Substitutions in a minibinder against a DOMON-like protein

The target is a DOMON-like domain-containing protein from Cyanobacteriota.

Target sequence: MSIDFKLIPFGADRPIPDIEIVGKIDRCQNHLSLQYQLLGDLEKIAIPAPSDSPKRQDELWRKTCFEWFVSIPNEPQYWEFNCSPSGDWNVYHFEDYRHKMQTESTLTELPFTIDRDDDRFALSVKLNLDRLKLGDRPLDLAITAVIQNIDETVTYWALTHTGDRPDFHRRDSFILAIDQ

Starting binder: QSLFELFLNLLERLAASLAARLNEDEAPAVQEFFQSYRKIFRRRYEAFQRQQAEKAQEEGGDGEENESEEEAFLRRMMQRFAAQFRLVLLLLQ

This is the structural model for those sequences.
């Protein structure tokens, strides 16, 4: 099952860069693959440089960061995945909306690849859902990005925005139904 | 005829109507979306029905509560459909 998507920025009382964020998400049984493509005037975007030794790291969302969220229908728990252009990553588990956030220690790696040109940045990540015991579960997803401009202001991009403020953790924004 | 079956029938009619108005590049994407979403709808409705049957056995069965919860389930699925379909429309622009 494959779905193409486009992210939209949260309501703009600040400058929105002249970019598009599009992608594709695909699930085949227990394998999930997600690609982001960041297109347009990338000179206006602060993109973290590749790290010498990519690692699990907190607070990646303070800079440009690609994020996605996985939940199970009718269950309060969910996971947040952070993929930095630097190669750094993290995965968190939450028992409910922003409650009891813990590092998901059962994942010791989150491999993704980056392909970059002057006007295109692409990030591709694959996940074996069995690593989280989700391989036979229906899933509700959110796909998001934090984009830092070169002036250090930040814009928030998602499939949909459901609140008065940018809040990627709102369960009613997990609108992508992806079953096996 | 249940509310779930009425909703599926409406989705099918909407898909056919839209496909007839779209060009050959756009129509397949819309058809694939409706086909995929219909399968998801059916699977999740069947899971909802199993969950309601288990609840009724434990609580002594109140059909009125089940019908109210079914309406809420279908309303949520229709809202999710509208949100996901908007993603398809954004890509056609």
């Amino acid at each position: 099952m494959s779905i193409d998507f486009k992210l939209i920025p949260f309501g703009a009382d600040r400058p929105i860069p002249d970019i598009e964020i599009v992608g594709k998400i695909d699930r085949c049984q227990n394998h999930l693959s997600l690609q982001y493509q960041l297109l347009g005037d990338l000179e206006k975007i602060a993109i973290p440089a590749p790290s010498d030794s990519p690692k699990r790291q907190d607070e990646l969302w303070r800079k440009t960061c690609f994020e996605w969220f996985v939940s199970i229908p009718n269950e309060p728990q969910y996971w947040e995945f952070n993929c930095s252009p630097s190669g750094d990553w993290n995965v968190y588990h939450f028992e409910d909306y922003r409650h009891k956030m813990q590092t998901e220690s059962t994942l010791t790696e989150l491999p993704f690849t980056i392909d970059r040109d002057d006007d295109r940045f692409a990030l591709s990540v694959k996940l074996n859902l069995d690593r989280l015991k989700l391989g036979d579960r229906p899933l509700d997803l959110a796909i998001t990005a934090v984009i830092q401009n070169i002036d250090e202001t930040v814009t928030y991009w998602a499939l949909t925005h459901t609140g008065d403020r940018p809040d990627f953790h709102r369960r009613d924004s997990f609108i992508l139904a992806i079953d096996q | 005829q249940s509310l779930f079956e009425l909703f599926l029938n409406l989705l099918e009619r909407l898909a056919a109507s839209l496909a007839a108005r779209l060009n050959e590049d756009e129509a397949p994407a819309v058809q694939e979306f409706f086909q995929s979403y219909r399968k998801i709808f059916r699977r999740r409705y069947e899971a909802f029905q199993r969950q309601q049957a288990e609840k009724a056995q434990e609580e002594g069965g109140d059909g009125e509560e089940n019908e109210s919860e079914e309406e809420a389930f279908l309303r949520r699925m229709m809202q999710r459909f509208a949100a996901q379909f908007r993603l398809v429309l954004l890509l056609l622009q």

Every structure and outcome here is a computed prediction, not a laboratory measurement.

1. Let's talk about methionine 77 to tyrosine, in the binder's third helix. It is predicted to help binding and becomes the baseline. Neither side chain makes lasting contact with the target, so the cause is unclear. Elsewhere, binder Gln84 gains a hydrogen bond to the backbone of target Ile175 but leaves target Leu176, and binder Ile40 leaves target Asp179.

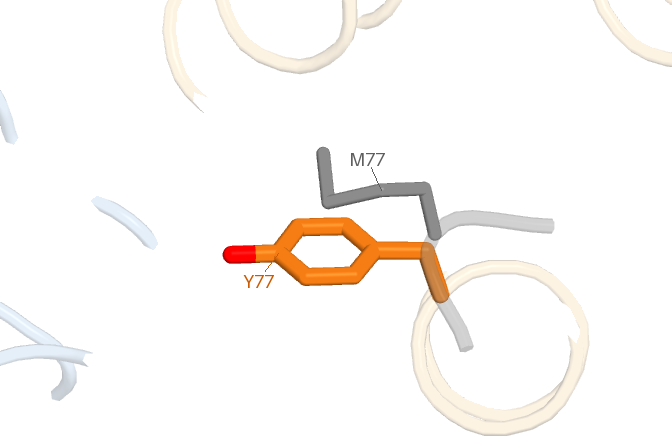
Methionine 77 (gray) to tyrosine (orange), with no target residue (blue in other close-ups) near enough to draw. The close-ups each come from a single predicted structure, whose polar contacts are dashed; only those that persist from model to model count as bonds in the text.

2. The modeled complex suggests that alanine 83 to asparagine, versus the baseline, loosens binding sharply. Binder Ala83 rests against target Ile175, whereas the variant cannot be placed reliably. A larger, polar group probably fits poorly against that hydrophobic side chain. Alanine stays.

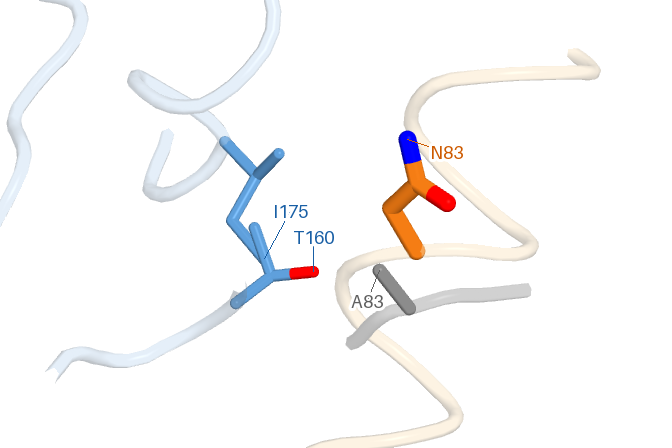
Alanine 83 to asparagine, with target Thr160 and Ile175.

3. My guess is that serine 36 to leucine plus arginine 43 to isoleucine, both in the second helix, greatly weakens predicted binding. Binder Ser36 only grazes target Met1, while binder Arg43 forms a salt bridge with target Asp179. The variant has no dependable docking position and is dropped. Either substitution could be responsible.

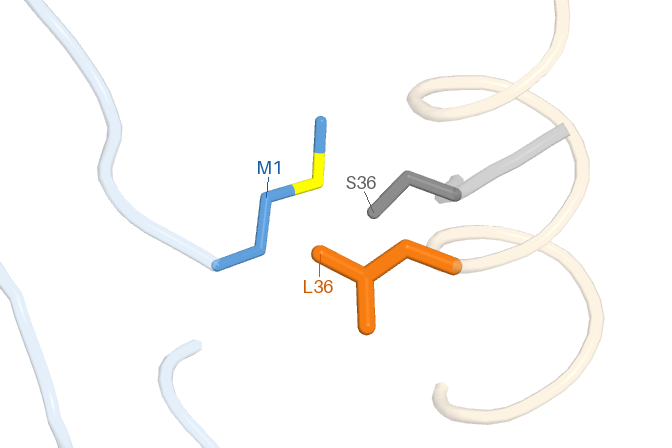
Serine 36 to leucine, with target Met1.

4. According to the structural model, arginine 43 to lysine leaves binding essentially unaffected. Lysine keeps the positive charge but scarcely reaches target Asp179, which suggests that this particular salt bridge is dispensable. The baseline keeps arginine.

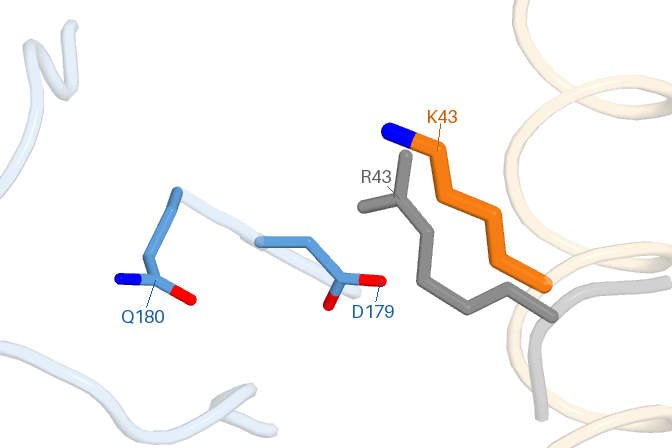
Arginine 43 to lysine, with target Asp179 and Gln180.

5. Let's talk about isoleucine 40 to leucine, in the second helix. It hardly changes predicted binding. In the baseline, isoleucine lies against target Met1, while leucine meets target Ala177 and Asp179 instead. These similarly sized hydrophobic residues seem to make an even trade, and isoleucine stays.

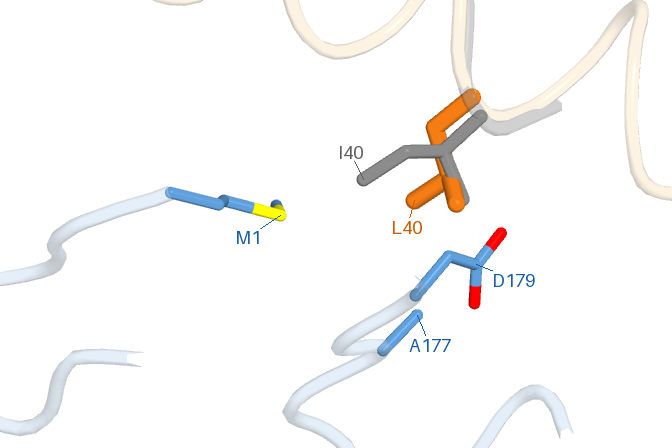
Isoleucine 40 to leucine, with target Met1, Ala177 and Asp179.

6. The modeled complex suggests that leucine 91 to glutamate loosens binding severely. Near the end of the third helix, binder Leu91 covers target strand residues Asp4 and Phe5. With glutamate, no convincing complex emerges, plausibly because it removes hydrophobic contact with the phenylalanine and repels the aspartate. Leucine is retained.

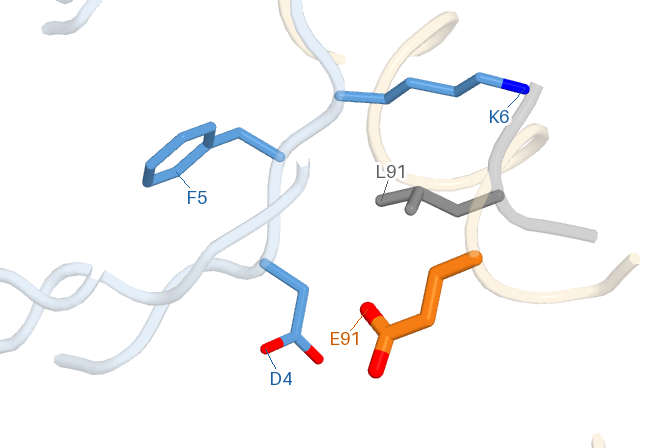
Leucine 91 to glutamate, with target Asp4, Phe5 and Lys6.

7. My guess is that glutamine 84 to arginine weakens predicted binding. Glutamine both touches target Ile175 and hydrogen bonds to its backbone. Arginine lies across target Ile175 and Leu176 without that bond, and its length and charge may suit this nonpolar patch poorly. The baseline stands.

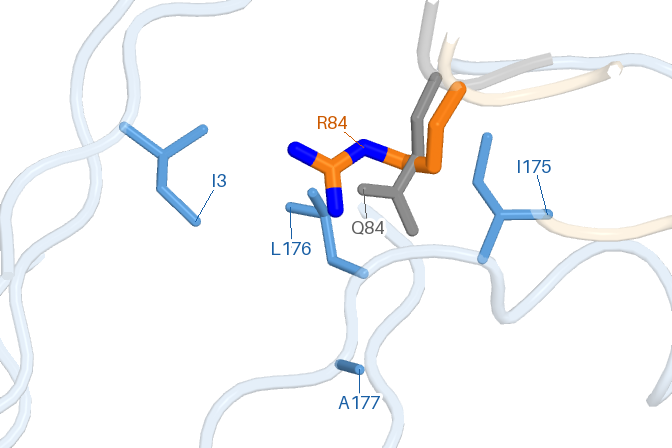
Glutamine 84 to arginine, with target Ile3, Ile175, Leu176 and Ala177.

8. According to the structural model, arginine 44 to lysine greatly decreases binding. From the binder's second helix, Arg44 touches target Pro73, hydrogen bonds to the backbone of target Leu139, and forms salt bridges with target Asp140 and Asp179. Lysine leaves the binder's placement uncertain. Its amine probably cannot serve all the partners that arginine's broad guanidinium group does, and arginine stays.

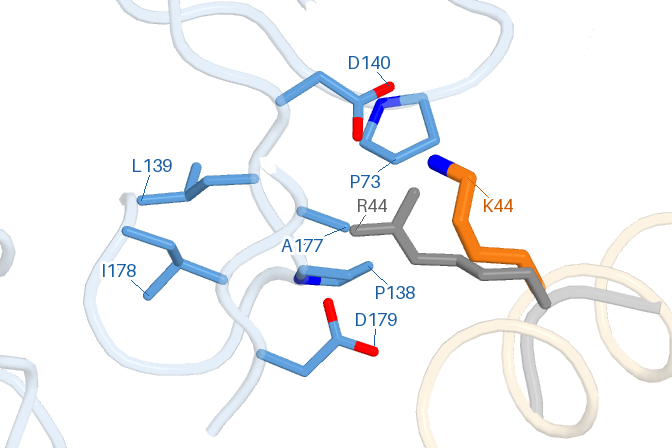
Arginine 44 to lysine, overlaid on the baseline pose, with target Pro73, Leu139, Asp140 and Asp179.

9. Let's talk about leucine 87 to methionine, in the third helix. It helps predicted binding and is carried forward. Leucine contacts target loop residue Leu159, whereas methionine reaches target strand residue Phe5. Meanwhile, binder Leu90 loses its hold on target Ile8. A flexible, unbranched chain may fit this hydrophobic area more easily.

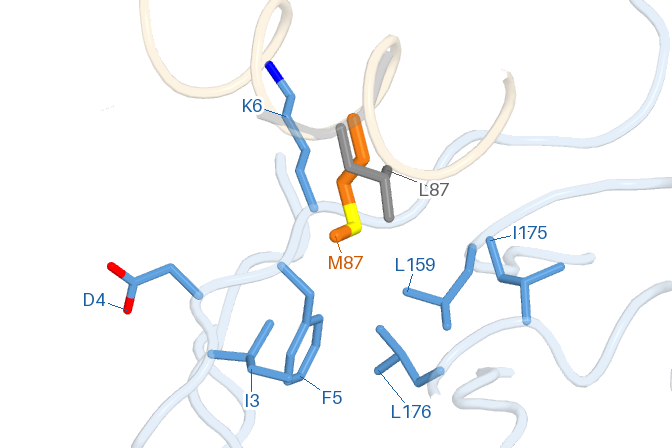
Leucine 87 to methionine, with target Phe5, Leu159, Ile175 and Leu176.

10. The modeled complex suggests that glutamine 84 to valine together with leucine 90 to valine tightens binding, and both enter the baseline. Binder Val84 keeps contact with target Ile175 but gives up the hydrogen bond and target Leu176. Binder Val90 settles against target Lys6 and Ile8, which leucine only brushes. Elsewhere, binder Phe33 gains target Ile3, binder Ile40 regains target Asp179, binder Met87 shifts from target Phe5 to Leu159, and binder Leu91 leaves target Lys6. Shorter side chains may let the helix sit closer, but neither substitution can take the credit alone.

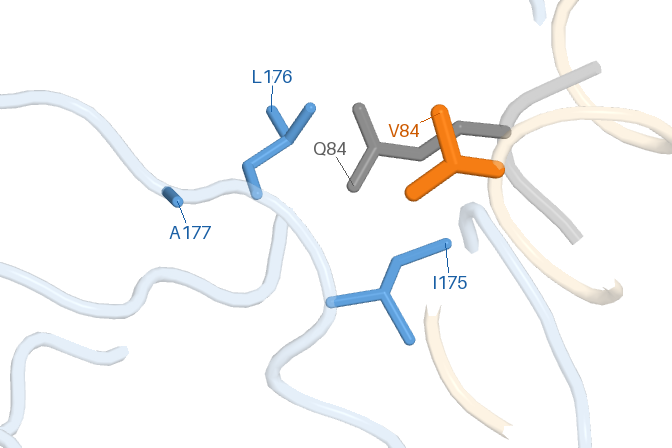
Glutamine 84 to valine, with target Ile175, Leu176 and Ala177.

11. My guess is that phenylalanine 33 to isoleucine, in the second helix, leaves predicted binding about unchanged. Isoleucine loses the ring's contact with target Ile3, and binder Val84 slips off target Ile175. Binder Tyr37 picks up target Ile3, which may compensate. Phenylalanine remains.

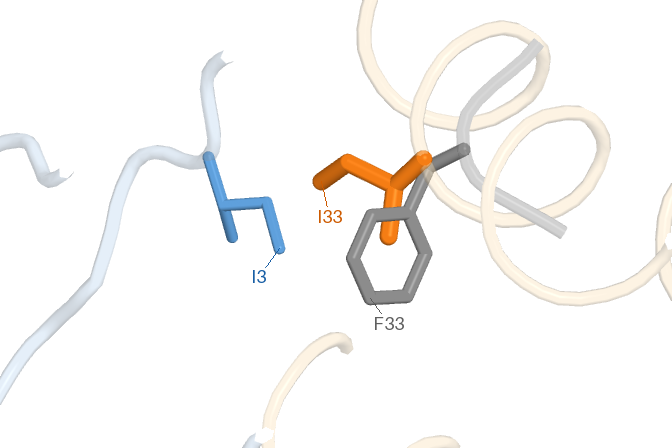
Phenylalanine 33 to isoleucine, with target Ile3.

12. According to the structural model, tyrosine 37 to arginine leaves binding much the same. Both hydrogen bond to the backbone of target Ala177. The ring's packing against target Met1 and Ala177 disappears, as does binder Ile40's contact with target Met1, at little apparent cost. The baseline keeps tyrosine.

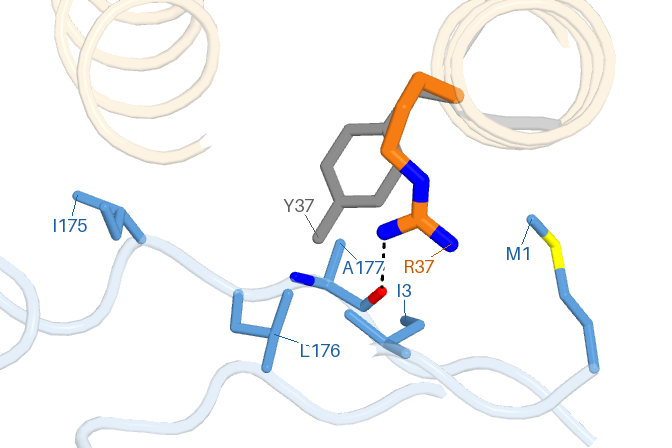
Tyrosine 37 to arginine, with target Met1, Ile3 and Ala177.

13. Let's talk about glutamine 51 to arginine with valine 90 to leucine. The pair hurts predicted binding and is dropped. Binder Gln51 has no lasting target partner, and arginine only skims target Asn74. Leucine again makes marginal contact with target Lys6 and Ile8, while binder Met87 swings from target Leu159 back to Phe5 and binder Leu91 regains target Lys6. This partial reversal of variant 10 points toward position 90, although the arginine could contribute.

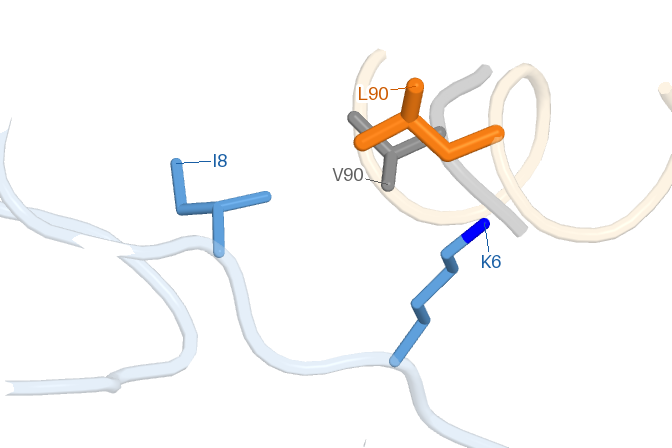
Valine 90 to leucine, with target Lys6 and Ile8.

14. The modeled complex suggests that valine 84 to isoleucine loosens binding. Both sit against target Ile175, so the contacts don't explain the difference. There may be little room for the extra carbon. Valine stays.

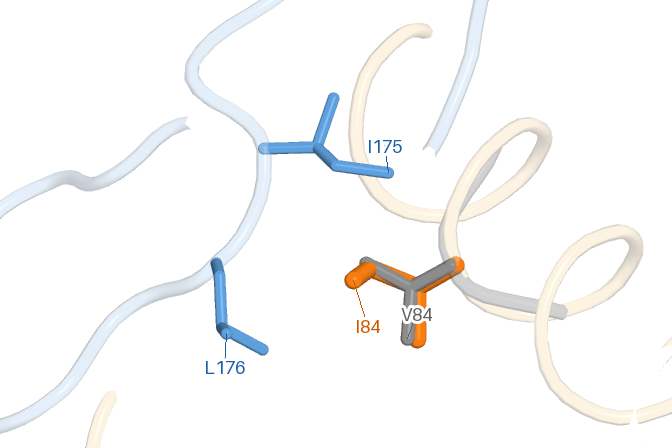
Valine 84 to isoleucine, with target Ile175 and Leu176.

15. My guess is that tyrosine 37 to glutamine weakens predicted binding. Glutamine keeps the backbone hydrogen bond to target Ala177 but loses the packing against it and target Met1, while binder Arg80 gains a hydrogen bond to the backbone of target Ile175. Arginine at 37 loses the same packing without penalty, so that loss alone is no explanation. Side-chain size may matter. Tyrosine is retained.

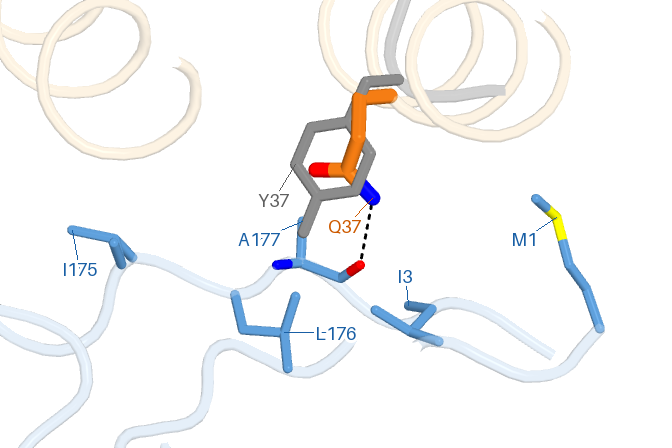
Tyrosine 37 to glutamine, with target Met1, Ile3 and Ala177.

16. According to the structural model, arginine 44 to phenylalanine decreases binding drastically, leaving no trustworthy arrangement of the complex. The ring can supply neither the salt bridges to target Asp140 and Asp179 nor the hydrogen bond to target Leu139. Together with the lysine variant, this suggests that both charge and geometry matter. Arginine stays.

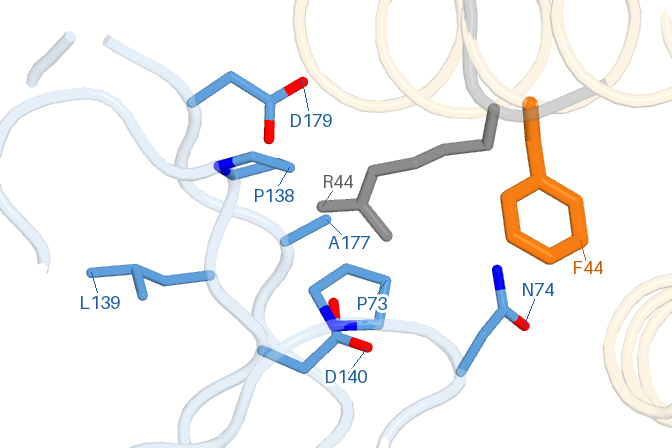
Arginine 44 to phenylalanine, overlaid on the baseline pose, with target Pro73, Leu139, Asp140 and Asp179.

17. Let's talk about valine 84 to tyrosine. It hurts predicted binding badly and is not kept. Tyrosine contacts target Leu176 in place of Ile175. As with arginine and isoleucine here, the likely problem is too much bulk for a tight space.

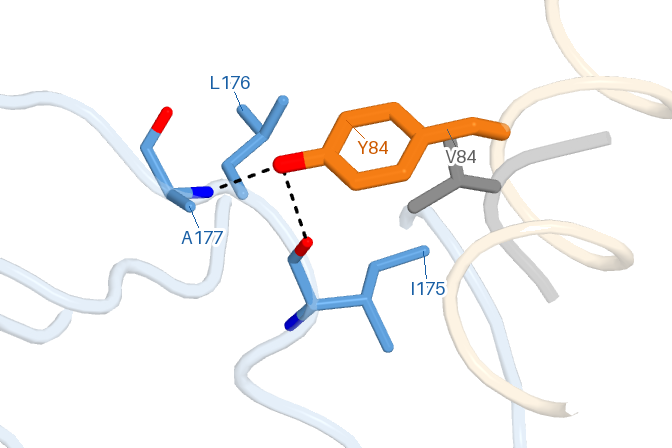
Valine 84 to tyrosine, with target Ile175, Leu176 and Ala177.

The best design is variant 10, which carries Tyr77, Val84, Met87 and Val90. Its interface is modeled with confidence, and it is predicted to bind far better than the starting binder.

Final binder: QSLFELFLNLLERLAASLAARLNEDEAPAVQEFFQSYRKIFRRRYEAFQRQQAEKAQEEGGDGEENESEEEAFLRRYMQRFAAVFRMVLVLLQ

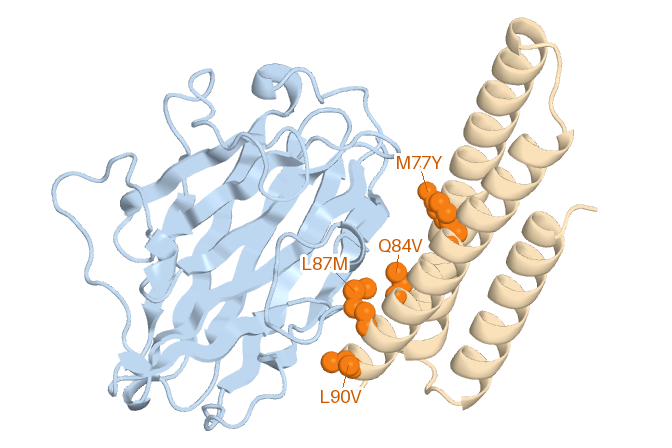
The final complex, with the target pale blue, the binder pale orange and the substituted side chains as orange spheres.

For this target, the predictions favor a polar anchor alongside closely fitted hydrophobic contacts. The anchor is binder Arg44, which engages target Asp140, Asp179 and the Leu139 backbone. Even lysine is a poor replacement. On the third helix, they favor small residues, Ala83 and Val84, against target Ile175, flexible Met87 against target Leu159 and Leu176, and nonpolar Leu91 over target Asp4 and Phe5. Compact binder Val90 appears to suit target Lys6 and Ile8, though it is never tested alone, and binder Tyr77 is favored without steady target contact.

The binder's second helix is otherwise more forgiving in these models, accepting isoleucine at 33, arginine at 37, leucine at 40 or lysine at 43 without clear gain. The predictions argue against glutamine at 37, asparagine at 83, side chains larger than valine at 84, a negative charge at 91, and leucine at 36 paired with isoleucine at 43.